# Side-chain replacements in a nanobody against a DUF2023 protein

The target is a bacterial DUF2023 domain-containing protein.

Target sequence: MKVLSHHIYEYRKGLRNLILHTMKASQRHEAQMRLQRHGISYLVYELAPDKINIFFGAPECIEVLRRIGKNSLTDFTSEEDFILGTMLGYDRLQQCQRFLQRKRSDMAIADTANSPCRRWA

Starting nanobody, numbered sequentially along the chain: EVQLVESGGGVVQPGGSLRLSCAASGFTVSRYSMYWYRQAAGIERELIAAIYYSGSTYYVDSVKGRFTISRDNSENTMYLQMNSLRAEDTGLYYCARPQTPGTTTVYTGKGWLSWGQGTLVTVSS

Co-folded model of the target and the binder:
Amino acid sequence: MKVLSHHIYEYRKGLRNLILHTMKASQRHEAQMRLQRHGISYLVYELAPDKINIFFGAPECIEVLRRIGKNSLTDFTSEEDFILGTMLGYDRLQQCQRFLQRKRSDMAIADTANSPCRRWA
Amino acid sequence: EVQLVESGGGVVQPGGSLRLSCAASGFTVSRYSMYWYRQAAGIERELIAAIYYSGSTYYVDSVKGRFTISRDNSENTMYLQMNSLRAEDTGLYYCARPQTPGTTTVYTGKGWLSWGQGTLVTVSS
């Protein structure tokens, strides 16, 4: 819960607009009540019986996650992953590099019949 | 339309038992996390038990070991079995459902829950 309190402080000071925190499911209720007491919007994904992801921050960020409509980060498309990284405040150049790398992997899987090796060979 | 109808409240002596029911319509109980709240006179509603979409449960310390939340998917109903009742358990009991189904729970303000009308439990000698 100390990590959660530090994240709440960062959000309230305007240092971050969206925070993702992974925690034990047993701490879920206390985390939710603390966020509600501060008037902070949040979204919870149930990862496993004993673990959750909790996102909290600006209502607009939470609404974007709600509209994406998924319950696991592994299901995010490259576009959705980029949106998330931007909202989390990650370095923009690193996010662009990550996006391009994910798009190459997506294209390689989908474009097996047109691989560069076949074309050059 | 979403409706939640609580029943099973009444007057009971200390140490007694009651089983509350929350009959749902307009949605399938098993597709949502479901909650029981309690409101004593002059106090804000407090969460006392939850059954999450995954099936895991939560109880506030004051009811842990005495109350059991459950659901019956064939009856589309959630239950709260209350044993070893105490005077401080007196209050209005509400069932509640978040707006979002599944493993995702969203809070963006006070309208995040749909509520029933409440059922009164009175524990007195």

All structures and binding outcomes described here are computed predictions, not assay results.

## Proline in place of Thr103

In the starting design, the first reference, CDR3 residue Thr103 hydrogen-bonds to target Asn71 and meets target Glu46 through packing and a backbone hydrogen bond. Against this reference, the proline mutant is predicted to bind tighter, and it is carried forward. Pro103 rests against Asn71 without the Glu46 contacts, while binder Thr104 takes up the Asn71 hydrogen bond. Proline may help by stiffening the loop.

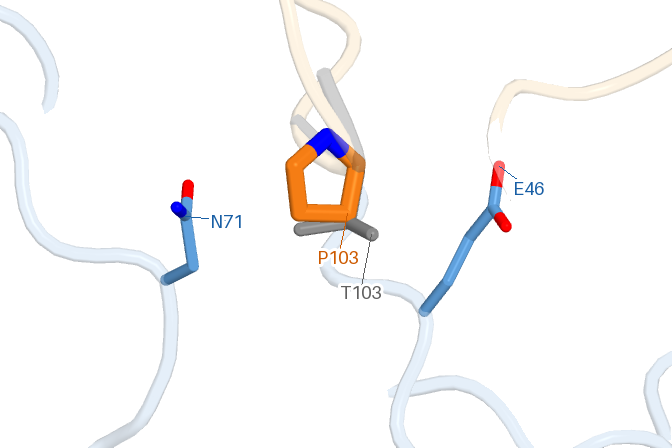
Proline (orange) in place of Thr103 (gray), with target Glu46 and Asn71 (blue). In every panel, a dashed line is a polar contact in that particular model; some don't hold up in repeat predictions, and the text doesn't count them.

## Arginine in place of Tyr53, leucine in place of Pro103

Tyr53 in CDR2 grazes target Glu46, and Pro103 lies against target Asn71. This mutant is modelled as a far looser binder than the reference, which stays. It has no reliable placement on the target. Lost loop rigidity could contribute, but the two effects cannot be separated.

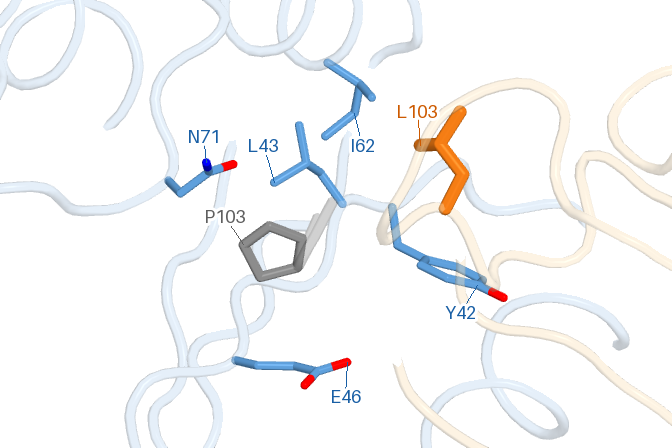
Leucine in place of Pro103, overlaid on the reference pose, with target Glu46 and Asn71.

## Aspartate in place of Tyr107

Tyr107 in CDR3 packs against target Gln36, Ile40 and Tyr42, and pairs with the Tyr42 backbone. Aspartate pushes predicted binding sharply downward and is dropped. No dependable complex emerges, probably because a short, charged side chain cannot cover the surface beneath the ring.

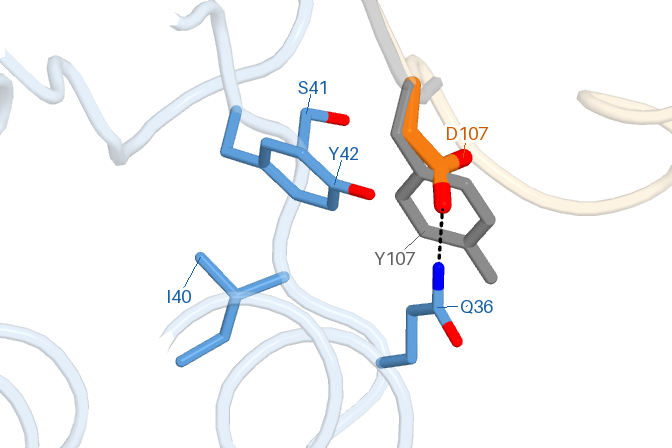
Aspartate in place of Tyr107, with target Gln36, Ile40 and Tyr42.

## Glutamate in place of Tyr107

A longer acid now replaces the ring lying on target Gln36, Ile40 and Tyr42. With glutamate, the modelled association deteriorates greatly, and the reference stands. The binding mode is again unresolved, suggesting that extra reach cannot substitute for a broad aromatic face.

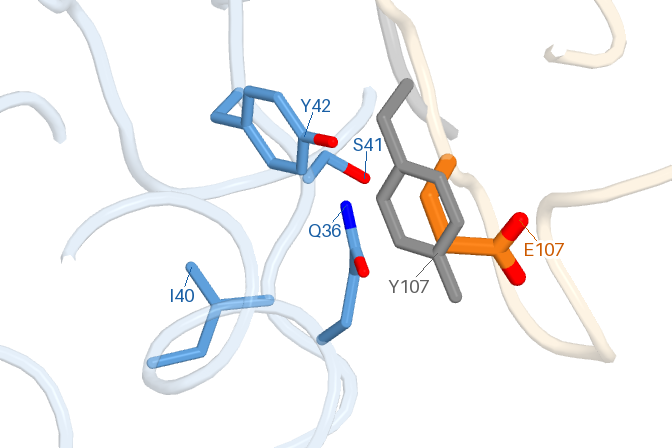
Glutamate in place of Tyr107, with target Gln36, Ile40 and Tyr42.

## Glycine in place of Ser33, lysine in place of Thr104

Ser33 in CDR1 has no lasting target contact. Thr104 in CDR3 touches target Leu43 and Tyr45 and hydrogen-bonds to Asn71. Computed binding improves greatly, and this mutant becomes the reference.

Lys104 keeps the Tyr45 and Asn71 contacts, leaves Leu43 and hydrogen-bonds to the backbone of target Gly69. Binder Tyr53 gains a backbone hydrogen bond to target Glu46, while Gly33 makes no steady contact. The gain could reflect lysine's reach, an indirect effect of glycine on loop shape, or both.

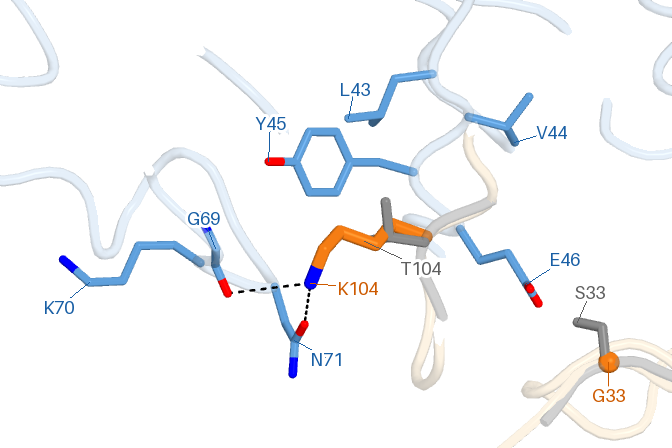
Lysine in place of Thr104 and glycine in place of Ser33, with target Tyr45, Gly69 and Asn71.

## Arginine in place of Gly102

Gly102 in CDR3 only brushes target Glu46. According to the prediction, arginine makes the binder much worse at holding the target, so glycine stays. With the pose uncertain, contacts offer no explanation, though the loop may need glycine's small size or backbone freedom.

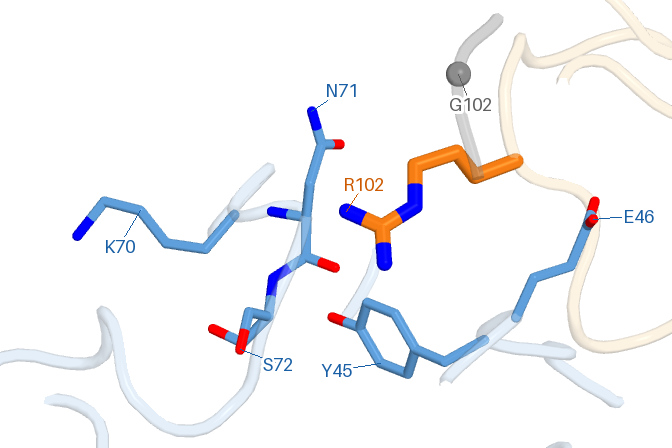
Arginine in place of Gly102, overlaid on the reference pose, with target Tyr45, Glu46 and Asn71.

## Glutamate in place of Val106

Val106 in CDR3 sits against target Leu43 and Arg66. Compared with the reference, the mutant is expected to bind far more weakly and is set aside. Glu106 forms a salt bridge with Arg66 but leaves Leu43, which binder Lys104 now touches. The charge pair apparently cannot repay the cost of putting a carboxylate at a partly nonpolar site.

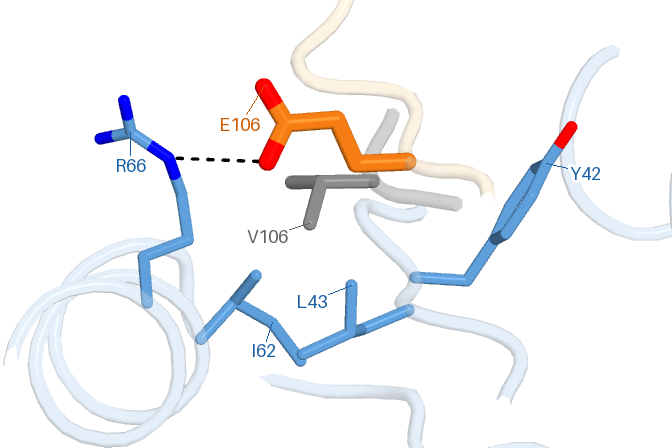
Glutamate in place of Val106, with target Leu43, Ile62 and Arg66.

## Asparagine in place of Tyr58, leucine in place of Tyr107

Tyr58 in CDR2 rests on target His29, and Tyr107 covers target Gln36, Ile40 and Tyr42. The result is a far looser predicted binder than the reference, which is retained. The mutant finds no well-defined pose. Leucine may be a poor substitute for a flat ring, although losing Tyr58 could also be responsible.

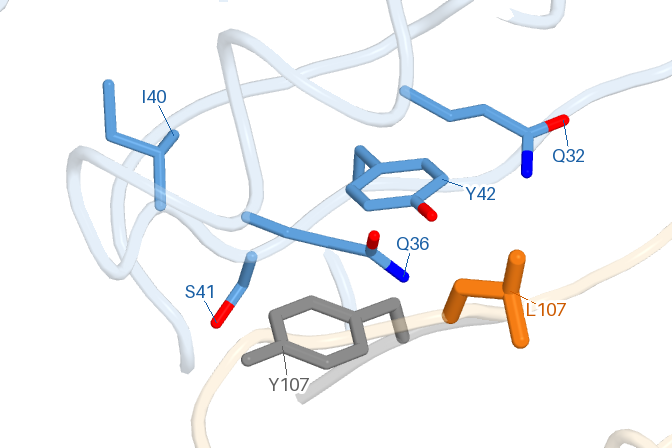
Leucine in place of Tyr107, with target Gln36, Ile40 and Tyr42.

## Serine in place of Pro103, valine in place of Lys104

In the current reference, Pro103 touches target Asn71 and pairs with the Glu46 backbone, while Lys104 contacts target Tyr45, Gly69 and Asn71. These replacements leave predicted binding about where it was, and the reference is unchanged.

Ser103 keeps the backbone pairing, packs against Glu46 and hydrogen-bonds to Asn71. Val104 lies on target Leu43, Tyr45 and Asn71. Binder Tyr53 loses its bond to Glu46, and binder Val106 leaves target Arg66, so gains and losses may cancel.

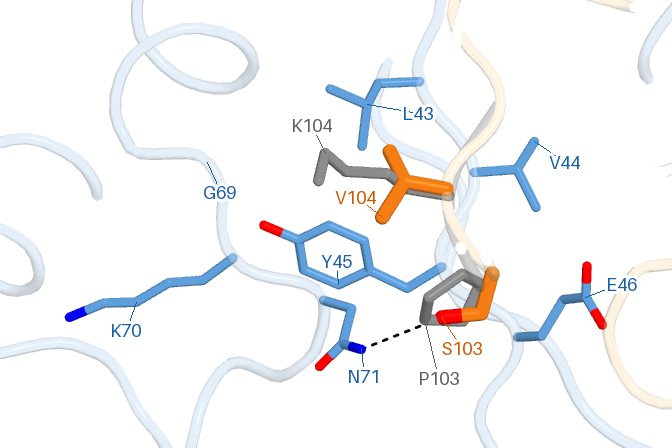
Valine in place of Lys104 and serine in place of Pro103, with target Leu43, Tyr45, Glu46 and Asn71.

## Glutamine in place of both Tyr52 and Tyr107

Tyr52 in CDR2 leans on target Arg28, and Tyr107 on target Gln36, Ile40 and Tyr42. With the glutamines, the computed association deteriorates severely, and neither is kept. The nanobody cannot be placed with confidence, plausibly because flexible amides do not reproduce aromatic packing.

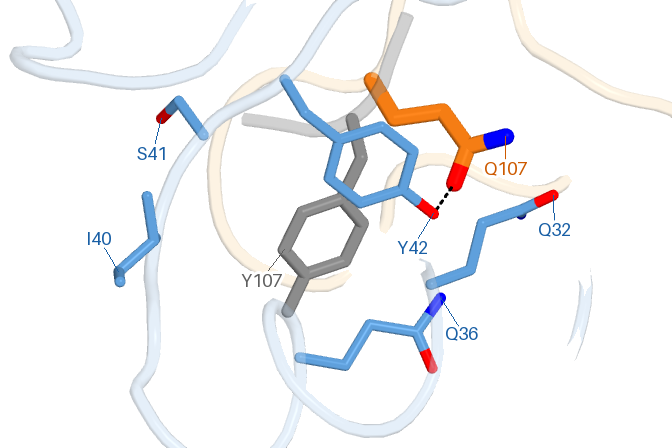
Glutamine in place of Tyr107, with target Gln36, Ile40 and Tyr42.

## Phenylalanine in place of Tyr58, leucine in place of Trp112

Tyr58 contacts target His29, while Trp112 in CDR3 skims target Gln32, Gln36 and Tyr42. Predicted binding worsens greatly, and the reference stays. No reliable pose results, which these modest contacts do not explain. Trp112 might support the shape of CDR3, or the Tyr58 hydroxyl might matter.

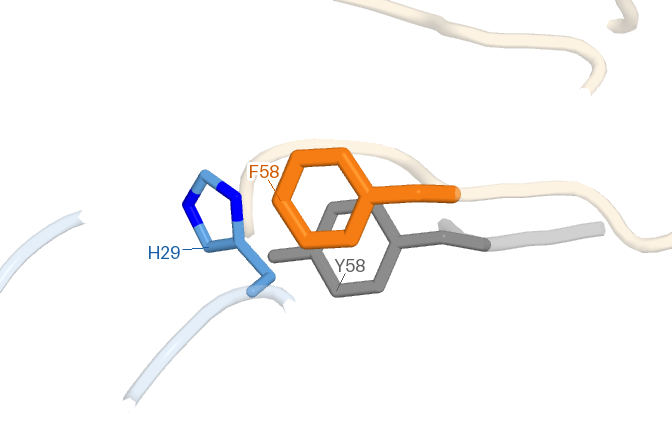
Phenylalanine in place of Tyr58, with target His29.

## Asparagine in place of Pro103, glutamate in place of Val106

Pro103 meets target Glu46 and Asn71, and Val106 meets target Leu43 and Arg66. The prediction has this mutant much worse at holding the target, and it is discarded. Asn103 hydrogen-bonds to the Glu46 and Asn71 backbones. Glu106 again bridges to Arg66 and leaves Leu43, here lying near the like charge of target Glu63. Glutamate is the likelier cause, given its effect alone.

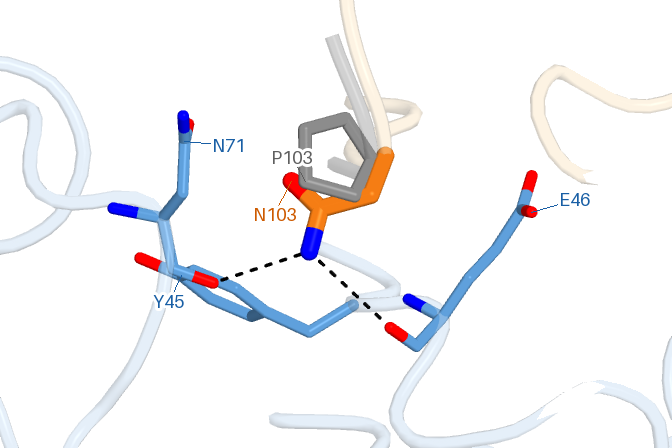
Asparagine in place of Pro103, with target Tyr45, Glu46 and Asn71.

## Methionine in place of Tyr107

A flexible, nonpolar chain replaces the ring on target Gln36, Ile40 and Tyr42. Relative to the reference, the mutant is predicted to bind far more weakly, so tyrosine remains. No clear binding mode appears. Because methionine is uncharged, its result points to loss of the tyrosine ring as the problem shared by replacements here.

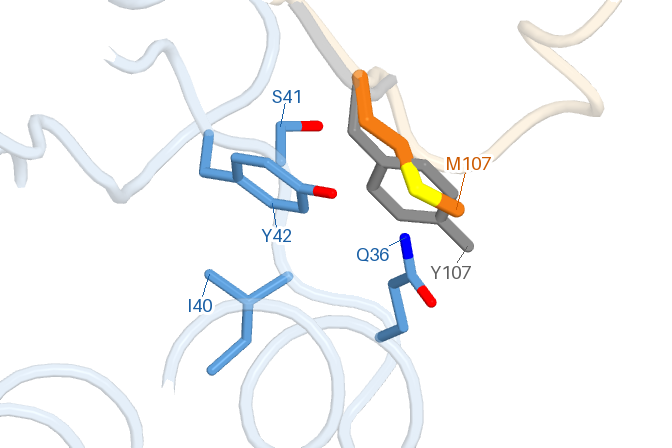
Methionine in place of Tyr107, with target Gln36, Ile40 and Tyr42.

## Alanine in place of Tyr52

Tyr52 lies against target Arg28. The alanine mutant is computed to be a far looser binder than the reference and is not kept. Its position on the target is uncertain. Aromatic rings pair well with arginine's flat, charged group, an interaction that a methyl group presumably cannot replace.

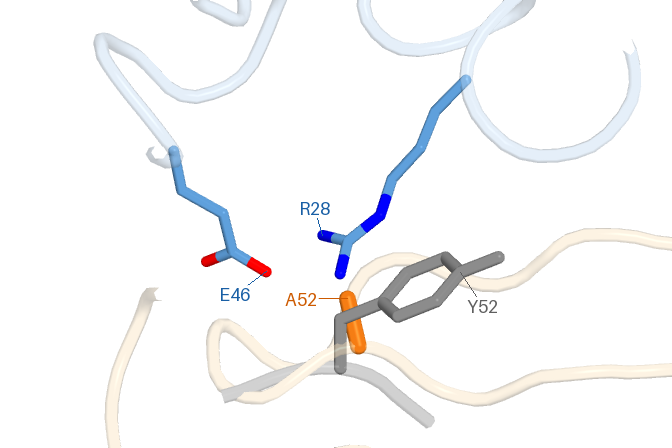
Alanine in place of Tyr52, with target Arg28 and Glu46.

## Leucine in place of Ser54, valine in place of Lys104

Ser54 in CDR2 hydrogen-bonds to target Glu46 through both backbone and side chain. Lys104 touches target Tyr45 and bonds to Gly69 and Asn71. Together the replacements push predicted binding upward, making this mutant the reference.

Leu54 keeps the backbone bond and packs against target Glu46 and Ala48. Val104 covers target Leu43, Tyr45 and Asn71, and binder Pro103 gains packing against Glu46. Broader nonpolar contact probably outweighs the lost hydrogen bonds, though neither replacement is tested alone.

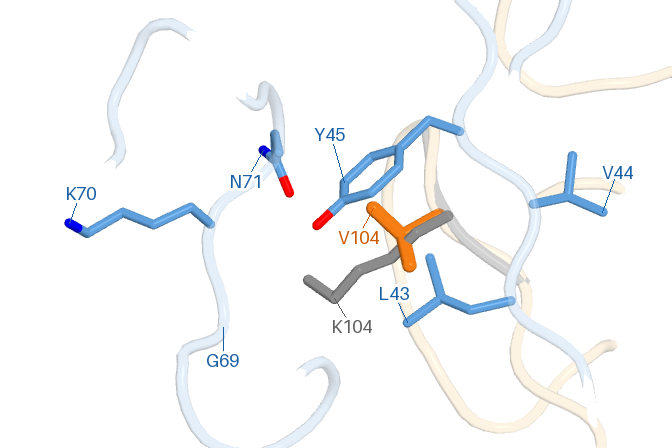
Valine in place of Lys104, with target Leu43, Tyr45 and Asn71.

## Serine in place of Leu54, threonine in place of Pro103

Leu54 rests on target Glu46 and Ala48, and Pro103 on Glu46 and Asn71. With these starting residues restored, the modelled association deteriorates, and the reference stands. Ser54 and Thr103 regain side-chain hydrogen bonds to Glu46 and Asn71, respectively, and binder Trp112 settles against target Gln36. However, the Ala48 contact and the bond from binder Tyr53 to Glu46 disappear. Packing and rigidity may be worth more here than hydroxyl groups.

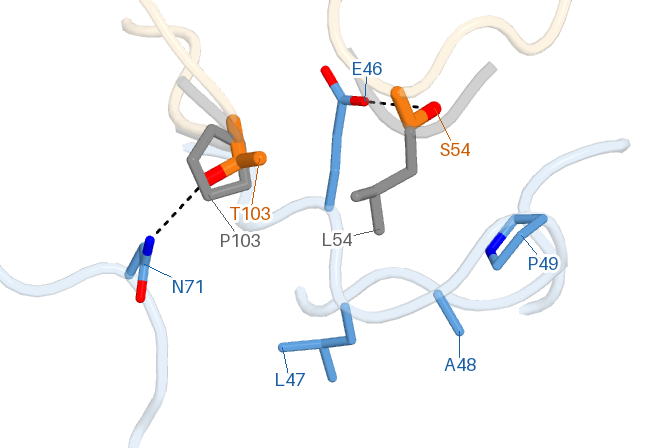
Threonine in place of Pro103 and serine in place of Leu54, with target Glu46, Ala48 and Asn71.

## Glycine in place of Tyr107, arginine in place of Thr108

Tyr107 covers target Gln36, Ile40 and Tyr42, while its CDR3 neighbour Thr108 lightly touches target Ser41 and Ile62. Computed binding worsens greatly, and neither replacement is carried forward. Gly107 keeps only the backbone pairing with Tyr42, and Arg108 forms a salt bridge with target Glu63. These bonds seem unable to compensate for the missing ring.

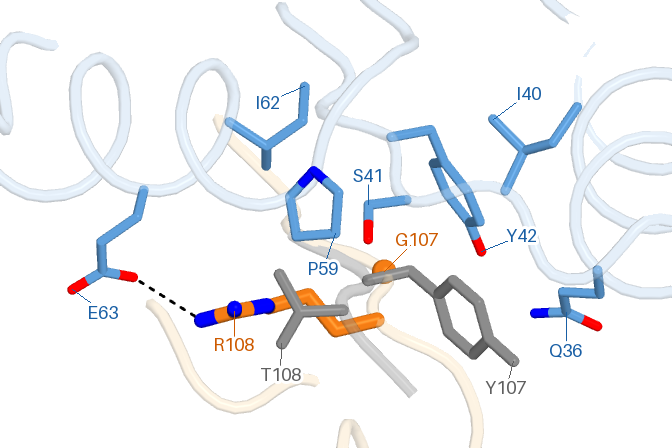
Glycine in place of Tyr107 and arginine in place of Thr108, with target Gln36, Ile40, Tyr42 and Glu63.

## Arginine in place of Tyr53, glutamate in place of Thr105

The Tyr53 backbone bonds to target Glu46. Thr105 in CDR3 hydrogen-bonds to target Arg28 and pairs with the Val44 backbone. According to the prediction, the mutant is much worse at holding the target, and the reference is retained.

Arg53 forms a salt bridge with Glu46. Glu105 forms another with Arg28, bonds to target Gln32 and keeps the Val44 pairing. Yet binder Pro103 loses its contacts with target Glu46 and Asn71, suggesting that the new charge pairs displace part of CDR3.

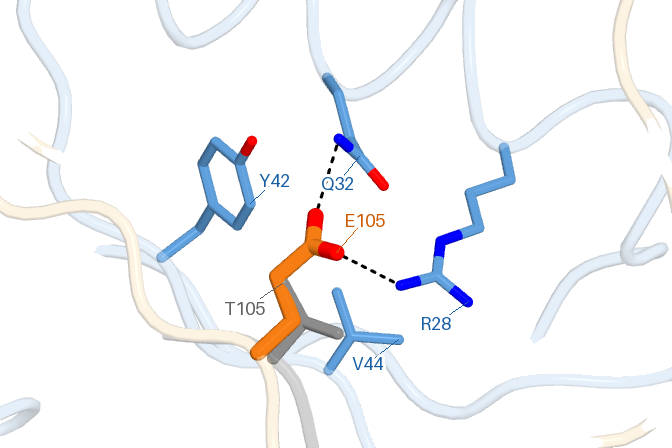
Glutamate in place of Thr105, with target Arg28, Gln32 and Val44.

## Final design and target preferences

The best design has glycine in place of Ser33, leucine in place of Ser54, proline in place of Thr103 and valine in place of Thr104. It is predicted to bind far better than the start, with a confidently modelled interface.

Final sequence: EVQLVESGGGVVQPGGSLRLSCAASGFTVSRYGMYWYRQAAGIERELIAAIYYLGSTYYVDSVKGRFTISRDNSENTMYLQMNSLRAEDTGLYYCARPQTPGPVTVYTGKGWLSWGQGTLVTVSS

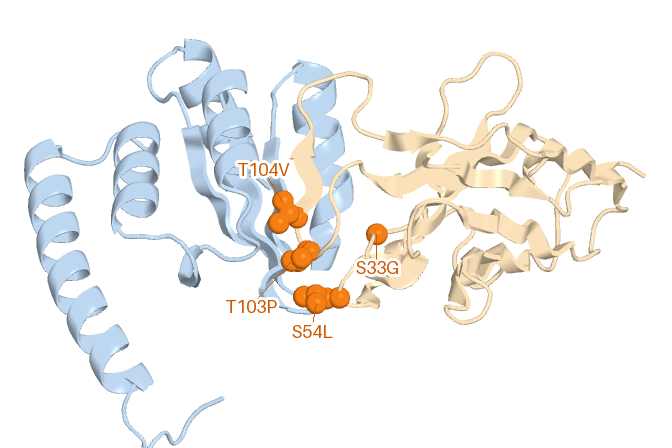
The final complex, with the target pale blue, the binder pale orange and side chains that differ from the start as orange spheres.

The predictions favor a CDR3 that runs along a target strand, with binder positions 103, 105 and 107 pairing with the backbones of target Glu46, Val44 and Tyr42. Single replacements support proline at binder position 103, glycine at 102, nonpolar valine at 106, and tyrosine at both 107 and 52, the latter against target Arg28. Evidence from combined replacements also favors nonpolar packing by binder Leu54 and Val104, and keeping Tyr53, Tyr58, Thr105 and Trp112.

The predictions disfavor removing the interface's aromatic rings, putting bulky arginine at 102, and trading close packing for charge. Every mutant that gains a salt bridge is predicted to bind far more weakly than its reference.